Mutating a Minibinder Against Pleurotus Ribonuclease H

The target was ribonuclease H from the fungus Pleurotus, a member of an enzyme family that cleaves the RNA strand of RNA–DNA hybrids. Its binding site was a largely hydrophobic patch where a strand runs beside a helix, with charged residues at the rim.

Target sequence, possibly a single domain: MNGFKRFVHRQEDDCTALFFVDGACLDNGNAERRRAGCGIIWNEGLGFSIALEGTIGGPEQTNNRAELRAIILWIQLRLWEAGGFDRMVVATDSEYVVEGICGRRGWRTSAGTPVAHKDLWEMLLVELDKAERAEIQILFWRIPRELNSRADALAKAGAEVSRDP

Starting 64-residue minibinder: MTLKEVYQKFFDFLVEYAKNGKSEGFLETRKGAKRRALVLIENGRYFTEEQRKRIKEIYEELKQ

Co-folded model of the target and the binder:
Amino acid sequence: MNGFKRFVHRQEDDCTALFFVDGACLDNGNAERRRAGCGIIWNEGLGFSIALEGTIGGPEQTNNRAELRAIILWIQLRLWEAGGFDRMVVATDSEYVVEGICGRRGWRTSAGTPVAHKDLWEMLLVELDKAERAEIQILFWRIPRELNSRADALAKAGAEVSRDP
Amino acid sequence: MTLKEVYQKFFDFLVEYAKNGKSEGFLETRKGAKRRALVLIENGRYFTEEQRKRIKEIYEELKQ
């Protein structure tokens, strides 16, 4: 079995695209007012700040769900196709997501231990399988939080759009 | 931005490409613009009928 692996970014060619992605949840301590957003950075100056309310994964928002939803949405937007790329590195500061992908290949068959957010993990695995069959390489790079500050800001701005009180 | 607004931004980039031969920072190759146009066709629910018609026109131009 060769699951996804963490990489330090070493891309020096123009055949690989680098994206920064983050998900954020506002009002994390209040289940009724939690809101989530997605931040995506592609090359200098191009960023997306997206409200996650009313998108994939239903209405519930937590930090871990927001991080998963942001990655799933990034895949579904297929931004790499706009640039003509077939290999991508997605940088994220989410240890939860990276460890889940790299260390939990068999989590859907894990006996005796329920996996939190199974609905989102199944969606992510479907998207990753589609990419693999299309010969699209998606590599995950876990980076320090301070290096993902722009994506974090965009995610929080997207979450503010989701707030509706 | 809402997801609908994100797709509207993608439409604006595609129209810019059709007009200028590039949408700097996003669409800089014919292959990329063609693939983006197809994605917008597949997500037609975010667009008006007039926008969908324009996307298809651009896509057909990029095929040739």

The structures and binding outcomes described here came from computation rather than experiment.

At the start, binder Met1 formed backbone hydrogen bonds with target Ser49 and Ala51. The binder's first helix covered target Phe48, Ile50, Leu73, Leu77 and Leu79, the following loop reached Trp42, Leu46 and Ala82, and the second helix faced Arg78, Glu81 and Asp86. Each design was made from the best one so far, the baseline, and compared with it.

1. By the model's reckoning, L27Q+K31T+E42Q was a much weaker binder than the baseline. Binder Leu27, in the loop, had rested on target Ala82, and in the second helix Glu42 had formed a salt bridge with target Arg78 while Lys31 had no steady partner. Neutral glutamine cannot keep that charge pairing, a possible cause, but the design could not be placed reliably on the target and was dropped.

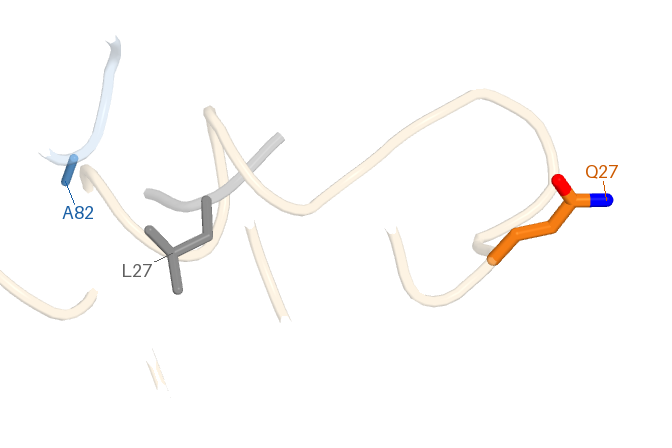
L27Q overlaid on the baseline pose, with the old side chain gray, the new one orange and target Ala82 blue. In every panel, a dashed line is a polar contact in that particular model; the text goes by what most predictions agree on, which may be fewer bonds.

2. Y7V+G25S was judged a large loss for predicted binding. Binder Tyr7, in the first helix, had lain against target Leu77, and the binder's loop residue Gly25 had grazed target Asn43 and Leu46. Glycine permits backbone shapes that serine disfavors, so the loop may have been strained, although no dependable complex emerged to show it.

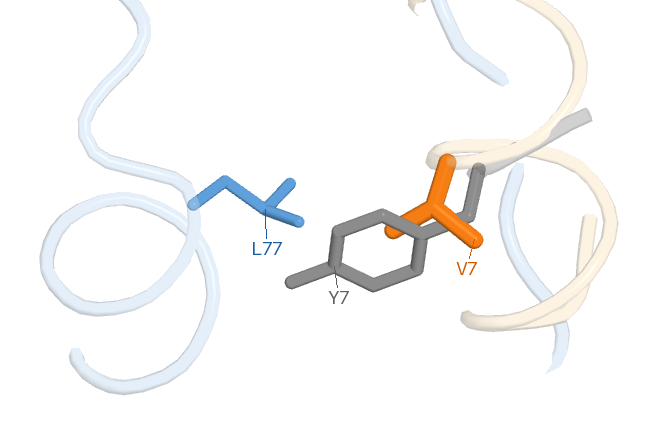
Y7V beside target Leu77, superimposed on the baseline pose.

3. The F10Y+F13W+F26N change seemed to hurt modelled binding. Binder Phe10, in the first helix, had sat among target Phe48, Leu77 and Leu79, while binder Phe13 made no lasting contact. In the loop, binder Phe26 had covered target Trp42, Leu46, Leu79 and Ala82. The new arrangement was uncertain, but a small, polar asparagine probably suited that greasy surface poorly.

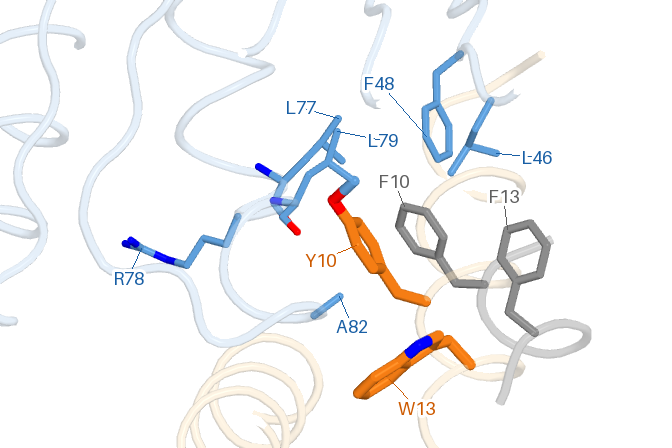
F10Y and F13W with target Leu46, Phe48, Leu77 and Leu79.

4. The predicted affinity of F13V+F26P+R35K probably sank below the baseline. The design gave up the binder's Phe26 ring and also Arg35, which had reached from the second helix across target Glu81 to pair with Asp86. Proline constrains a loop, and lysine offers fewer hydrogen bonds than arginine. Either could have mattered, but the binding geometry was unresolved.

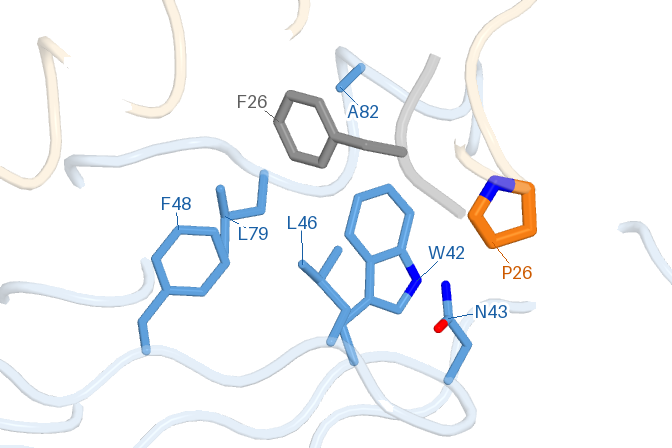
F26P on the baseline pose, near target Trp42, Leu46, Leu79 and Ala82.

5. In silico, M1Q+F26V+L27K+E42W sharply lowered affinity for the target. Binder Met1 had touched target Phe48, and Phe26 and Leu27 had supplied the binder loop's hydrophobic contacts. These side chains became smaller or more polar just as the salt bridge to target Arg78 was removed. With no trustworthy placement, the causes could not be separated.

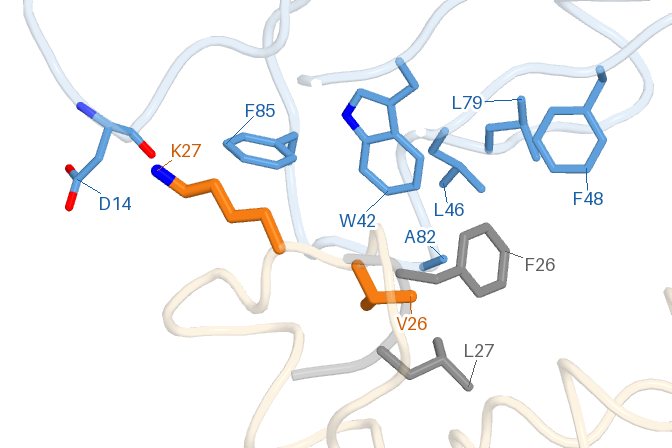
F26V and L27K overlaid on the baseline pose, with target Trp42, Leu46, Leu79 and Ala82.

6. Introduced into the baseline, M1P+F26Y+L27F produced a large loss in computed binding. Proline restricted the binder backbone where it had paired with target Ser49 and Ala51, while the loop gained a hydroxyl and extra bulk near target Ala82. Poor strand pairing or crowding was plausible, though the model settled on no clear complex.

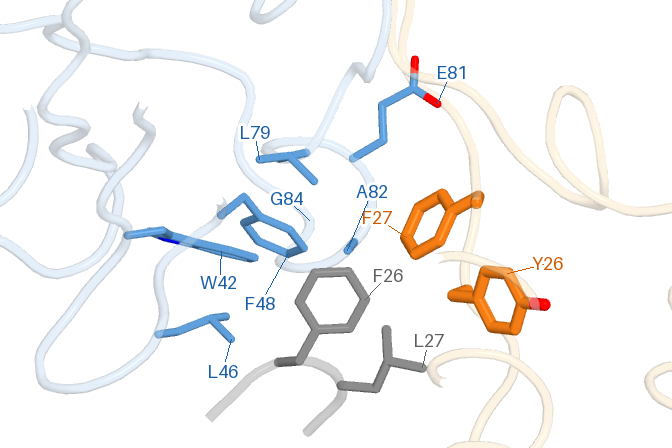
F26Y and L27F on the baseline pose, beside target Trp42, Leu46, Leu79 and Ala82.

7. The model rated T2W+L3M+F10L a weaker binder than the baseline. Near the binder's N-terminus, Thr2 had only skimmed target Ile50 and Val161, and Leu3 had met target Leu73. All three replacements were hydrophobic, which suggested that greasiness alone was insufficient. Their contacts were too uncertain to explain the result.

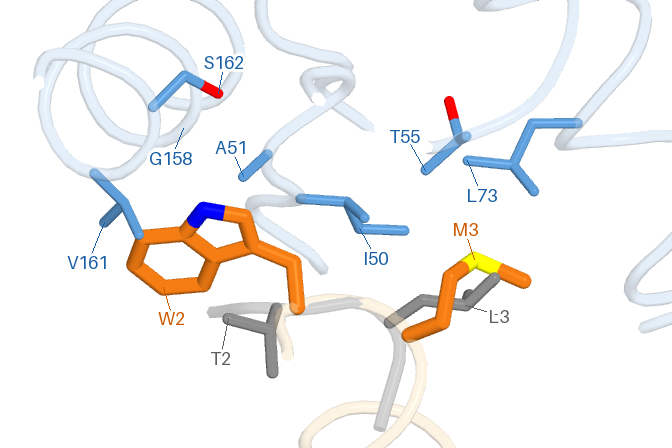
T2W and L3M superimposed on the baseline pose, with target Ile50, Thr55, Leu73 and Val161.

8. L3V+F26M+R35A amounted to a loss for predicted binding. Valine shortened the binder's reach toward target Leu73, methionine replaced the loop's flat ring with a flexible chain, and alanine could not pair with target Asp86. Each was a reasonable suspect, but no reliable structure distinguished them.

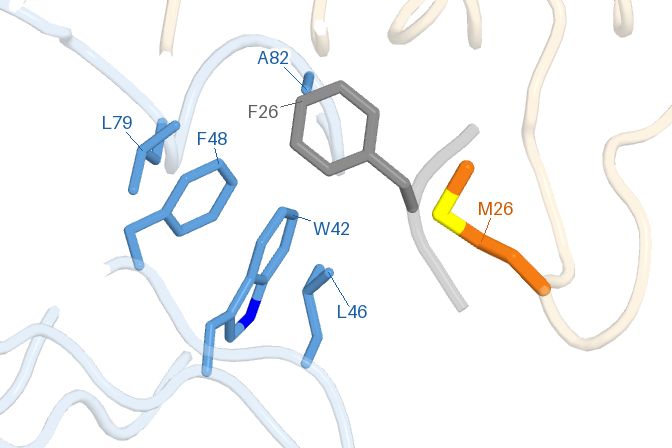
F26M on the baseline pose, among target Trp42, Leu46, Leu79 and Ala82.

9. The L3F+F10G change seemed to hurt badly in the model, leaving the binder's position in doubt. A larger ring replaced binder Leu3 beside target Leu73, and no side chain remained at position 10 to cover target Phe48 and Leu79. Glycine may have both opened a cavity and destabilized the first helix. The starting design remained the baseline.

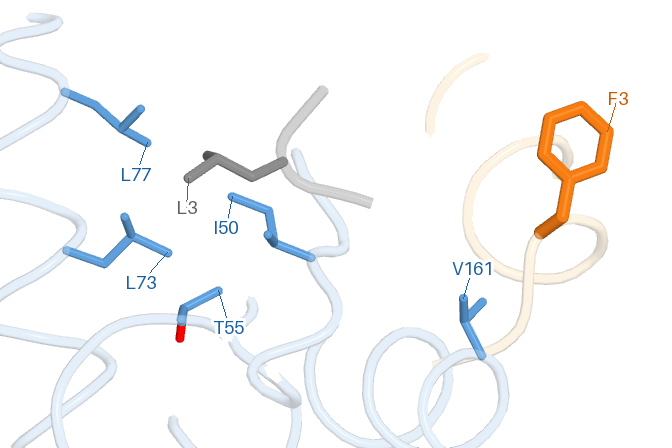
L3F overlaid on the baseline pose, near target Ile50, Thr55 and Leu73.

10. The predicted affinity of F10L+F13L+L27A+R36Y rose far above the baseline. In the second helix, binder Arg36 had hydrogen-bonded to the backbone of target Leu77 and Arg78. Tyr36 kept the Leu77 bond and added packing against target Leu79 and Ala82, as suits a ring with a polar tip. Binder Leu10 held target Phe48 and Leu79 but released Leu77, binder Leu13 reached target Leu46, and binder Ala27 only brushed target Ala82. Elsewhere, binder Val6 met target Leu77, and target Glu81 gained a salt bridge from binder Arg35 and contact with Val39. Binder Met1, Leu3 and Phe26 lost their links to target Ala51, Leu73 and Leu46, respectively. A closer fit along the target helix may have outweighed those losses, though no mutation was tested alone. All four were carried forward.

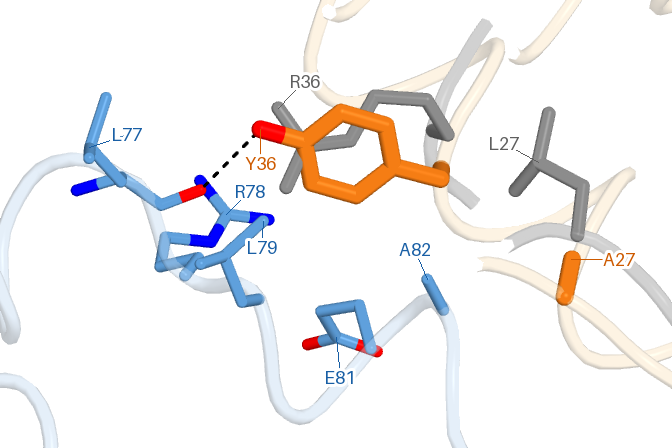
R36Y and L27A with target Leu77, Arg78, Leu79, Glu81 and Ala82.

11. In silico, T2R+Y7V raised affinity for the target. Binder Thr2 had lightly touched target Ser162 and Asp164, whereas the longer Arg2 lay against target Val161. Binder Val7 lost the tyrosine's contact with target Leu77. Binder Met1 regained its backbone bond to target Ala51, and Leu3 settled against target Thr55 and Leu73, while binder Val6 and Tyr36 drew away from target Leu77 and Leu79, respectively. A better-seated N-terminus may explain the gain. Both mutations entered the baseline.

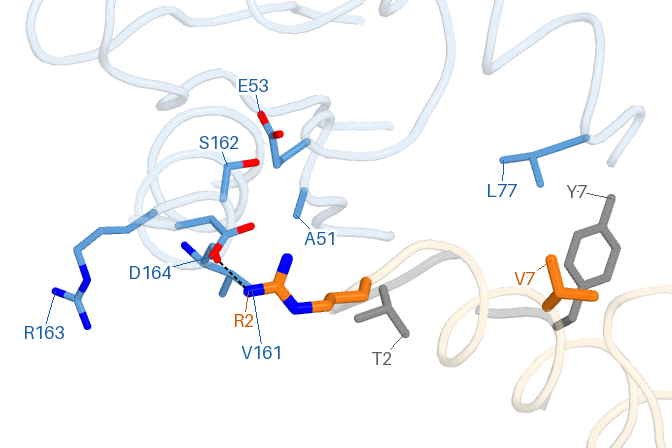
T2R and Y7V with target Leu77, Val161, Ser162 and Asp164.

12. Introduced into the baseline, M1L+G25E produced a severe loss in computed binding. Both original binder residues had used their backbones for hydrogen bonding, Met1 with target Ser49 and Ala51, and Gly25 with target Asn43. Leucine can in principle make the same bonds, so a charged side chain at the glycine's close approach seemed the likelier problem. No credible complex was available to confirm this.

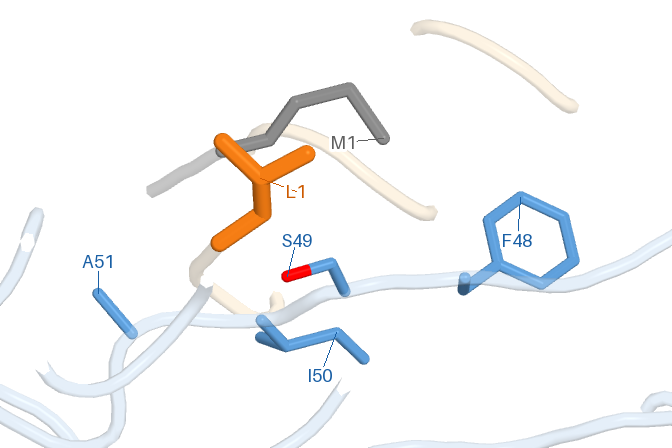
M1L on the baseline pose, alongside target Phe48, Ser49, Ile50 and Ala51.

13. By the model's reckoning, L3W+R35I bound far more weakly than the baseline. Binder Arg35 had formed salt bridges with target Glu81 and Asp86 and hydrogen bonds to the backbone of Gly84 and Phe85. An isoleucine side chain can do neither, and tryptophan may have been too bulky beside target Thr55 and Leu73. The design found no convincing placement.

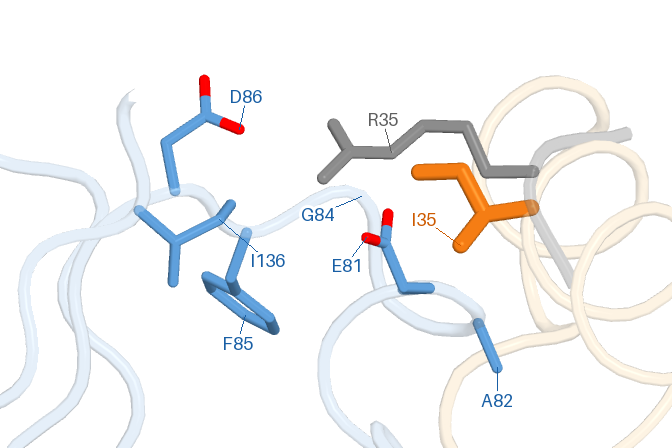
R35I superimposed on the baseline pose, with target Glu81, Gly84, Phe85 and Asp86.

14. V6L+F26W+V39Q came out as a heavy loss for predicted binding. Binder Val6 had fitted against target Phe48 and Ile50, Phe26 against target Trp42, Leu46 and Ala82, and Val39 against target Arg78 and Glu81. Every replacement was larger, so crowding was a possible cause, although the new geometry remained undetermined.

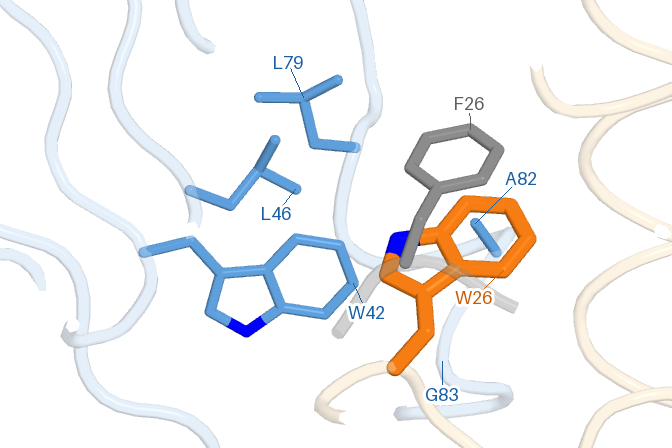
F26W overlaid on the baseline pose, near target Trp42, Leu46 and Ala82.

15. The V7Y+L38K+G44A change seemed to help modelled binding. The restored binder Tyr7 reached target Leu77, which valine had not. Binder Tyr36 also recovered target Leu79, while Phe26 lost target Trp42. Binder positions 38, in the second helix, and 44, in the loop beyond, had no stable target contact before or after. The tyrosine's reach offered the most direct explanation, but the other mutations may have acted through the binder's fold. All three were kept.

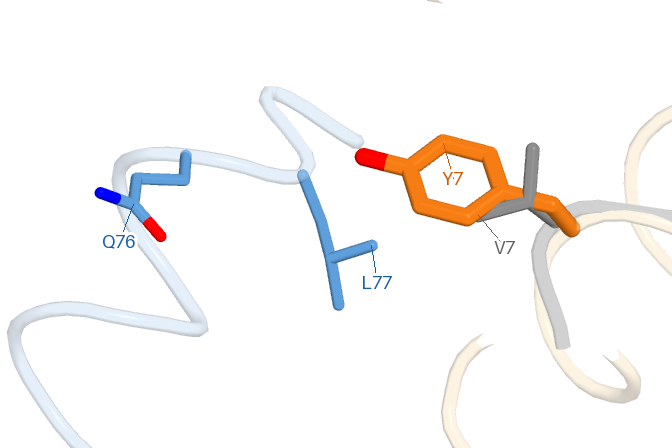
V7Y beside target Gln76 and Leu77.

16. The computed affinity of V6I+K22R+K31R+R35K probably fell below the baseline. Binder Ile6 kept the contacts with target Phe48 and Ile50, position 22 stayed clear of the target, and position 31 still just grazed target Gly84. Binder Lys35, however, merely leaned on target Glu81, losing the arginine's salt bridges and backbone hydrogen bonds. This suggested that the site needed the branched guanidinium group as well as its positive charge.

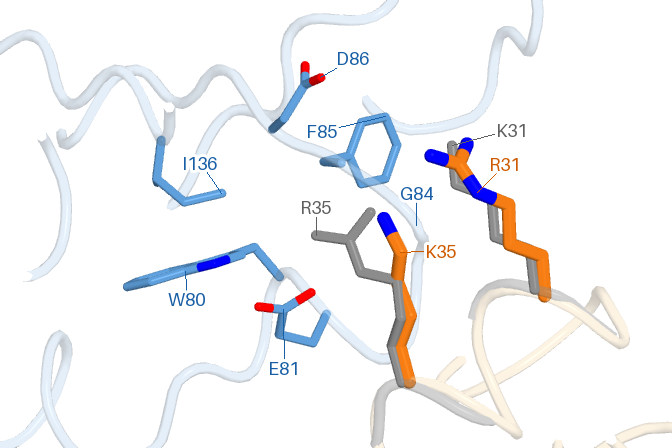
R35K and K31R with target Glu81, Gly84, Phe85 and Asp86.

17. In silico, K4F+F26I greatly lowered affinity for the target. Binder position 4, in the first helix, made no steady contact in either form. Binder Ile26 kept target Ala82 but lost Leu46, and the neighboring Gly25 lost its bond to target Asn43. The phenylalanine ring therefore appeared to help hold the loop in place.

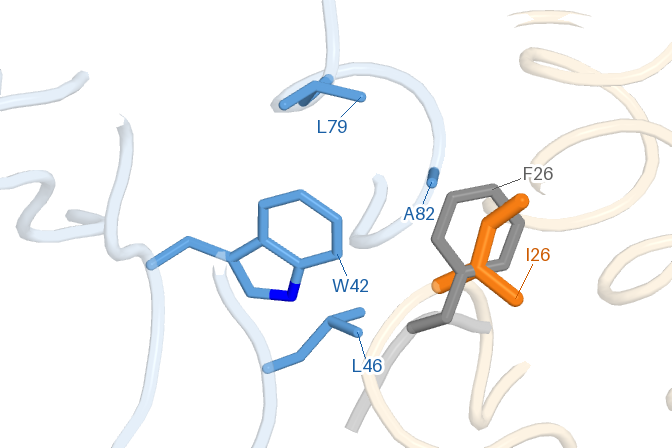
F26I with target Trp42, Leu46, Leu79 and Ala82.

18. Introduced into the baseline, L10I+L13F+V39P produced a large loss in predicted binding. Binder Ile10 kept target Leu79 but lost Phe48, binder Phe13 gave up a faint contact with target Leu46, and binder Pro39 kept target Arg78 but lost Glu81. The hydrogen bonds from binder Gly25 to target Asn43 and from binder Arg35 to target Phe85 also disappeared. Proline may have distorted the second helix a turn away from Arg35.

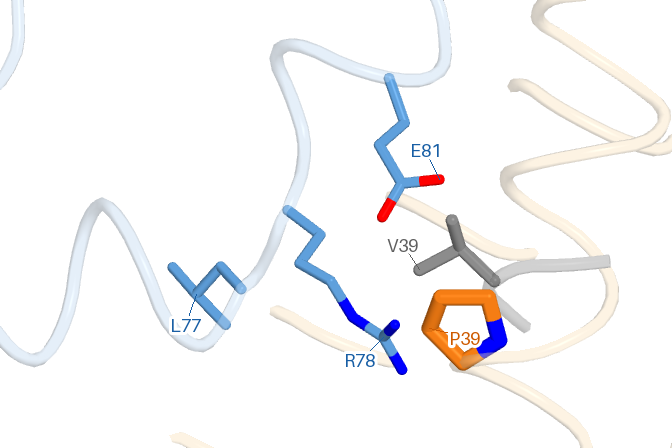
V39P with target Leu77, Arg78 and Glu81.

Design 15 was the best overall. It differed from the start by T2R+F10L+F13L+L27A+R36Y+L38K+G44A and was predicted to bind far better, with a confidently modelled interface.

Final sequence: MRLKEVYQKLFDLLVEYAKNGKSEGFAETRKGAKRYAKVLIENARYFTEEQRKRIKEIYEELKQ

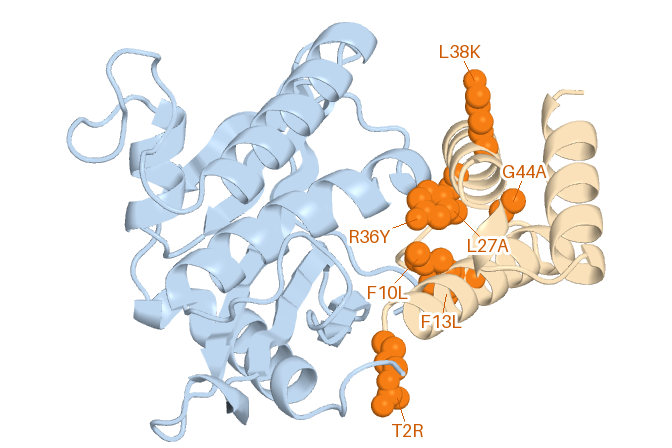
The final complex, with the target pale blue, the binder pale orange and side chains that differ from the start as orange spheres.

The predictions favored a binder with a closely fitted hydrophobic center and polar anchors around it. At the N-terminus, binder Met1 paired its backbone with target Ser49 and Ala51, the long Arg2 lay on target Val161, and Leu3 met target Thr55 and Leu73. Along the binder's first helix, compact aliphatic Val6 and Leu10 covered target Phe48, Ile50 and Leu79, with Lys9 also against target Phe48 and the Tyr7 ring on target Leu77. In the binder's loop, the favored residues were glycine at 25, bonded to target Asn43, and phenylalanine at 26, against target Leu46 and Ala82.

On the binder's second helix, the predictions favored arginine at 35 for target Glu81, Asp86 and the nearby backbone, and tyrosine at 36 to combine a hydrogen bond with packing. A small hydrophobic residue at 39 and an acidic one at 42 attended to target Arg78. They disfavored designs that replaced binder Gly25, Phe26 or Arg35, even conservatively, added bulk at positions 3 and 6, or put glycine or proline at helical contact positions. Because the mutations always came in groups, each of these single-position preferences remained an inference.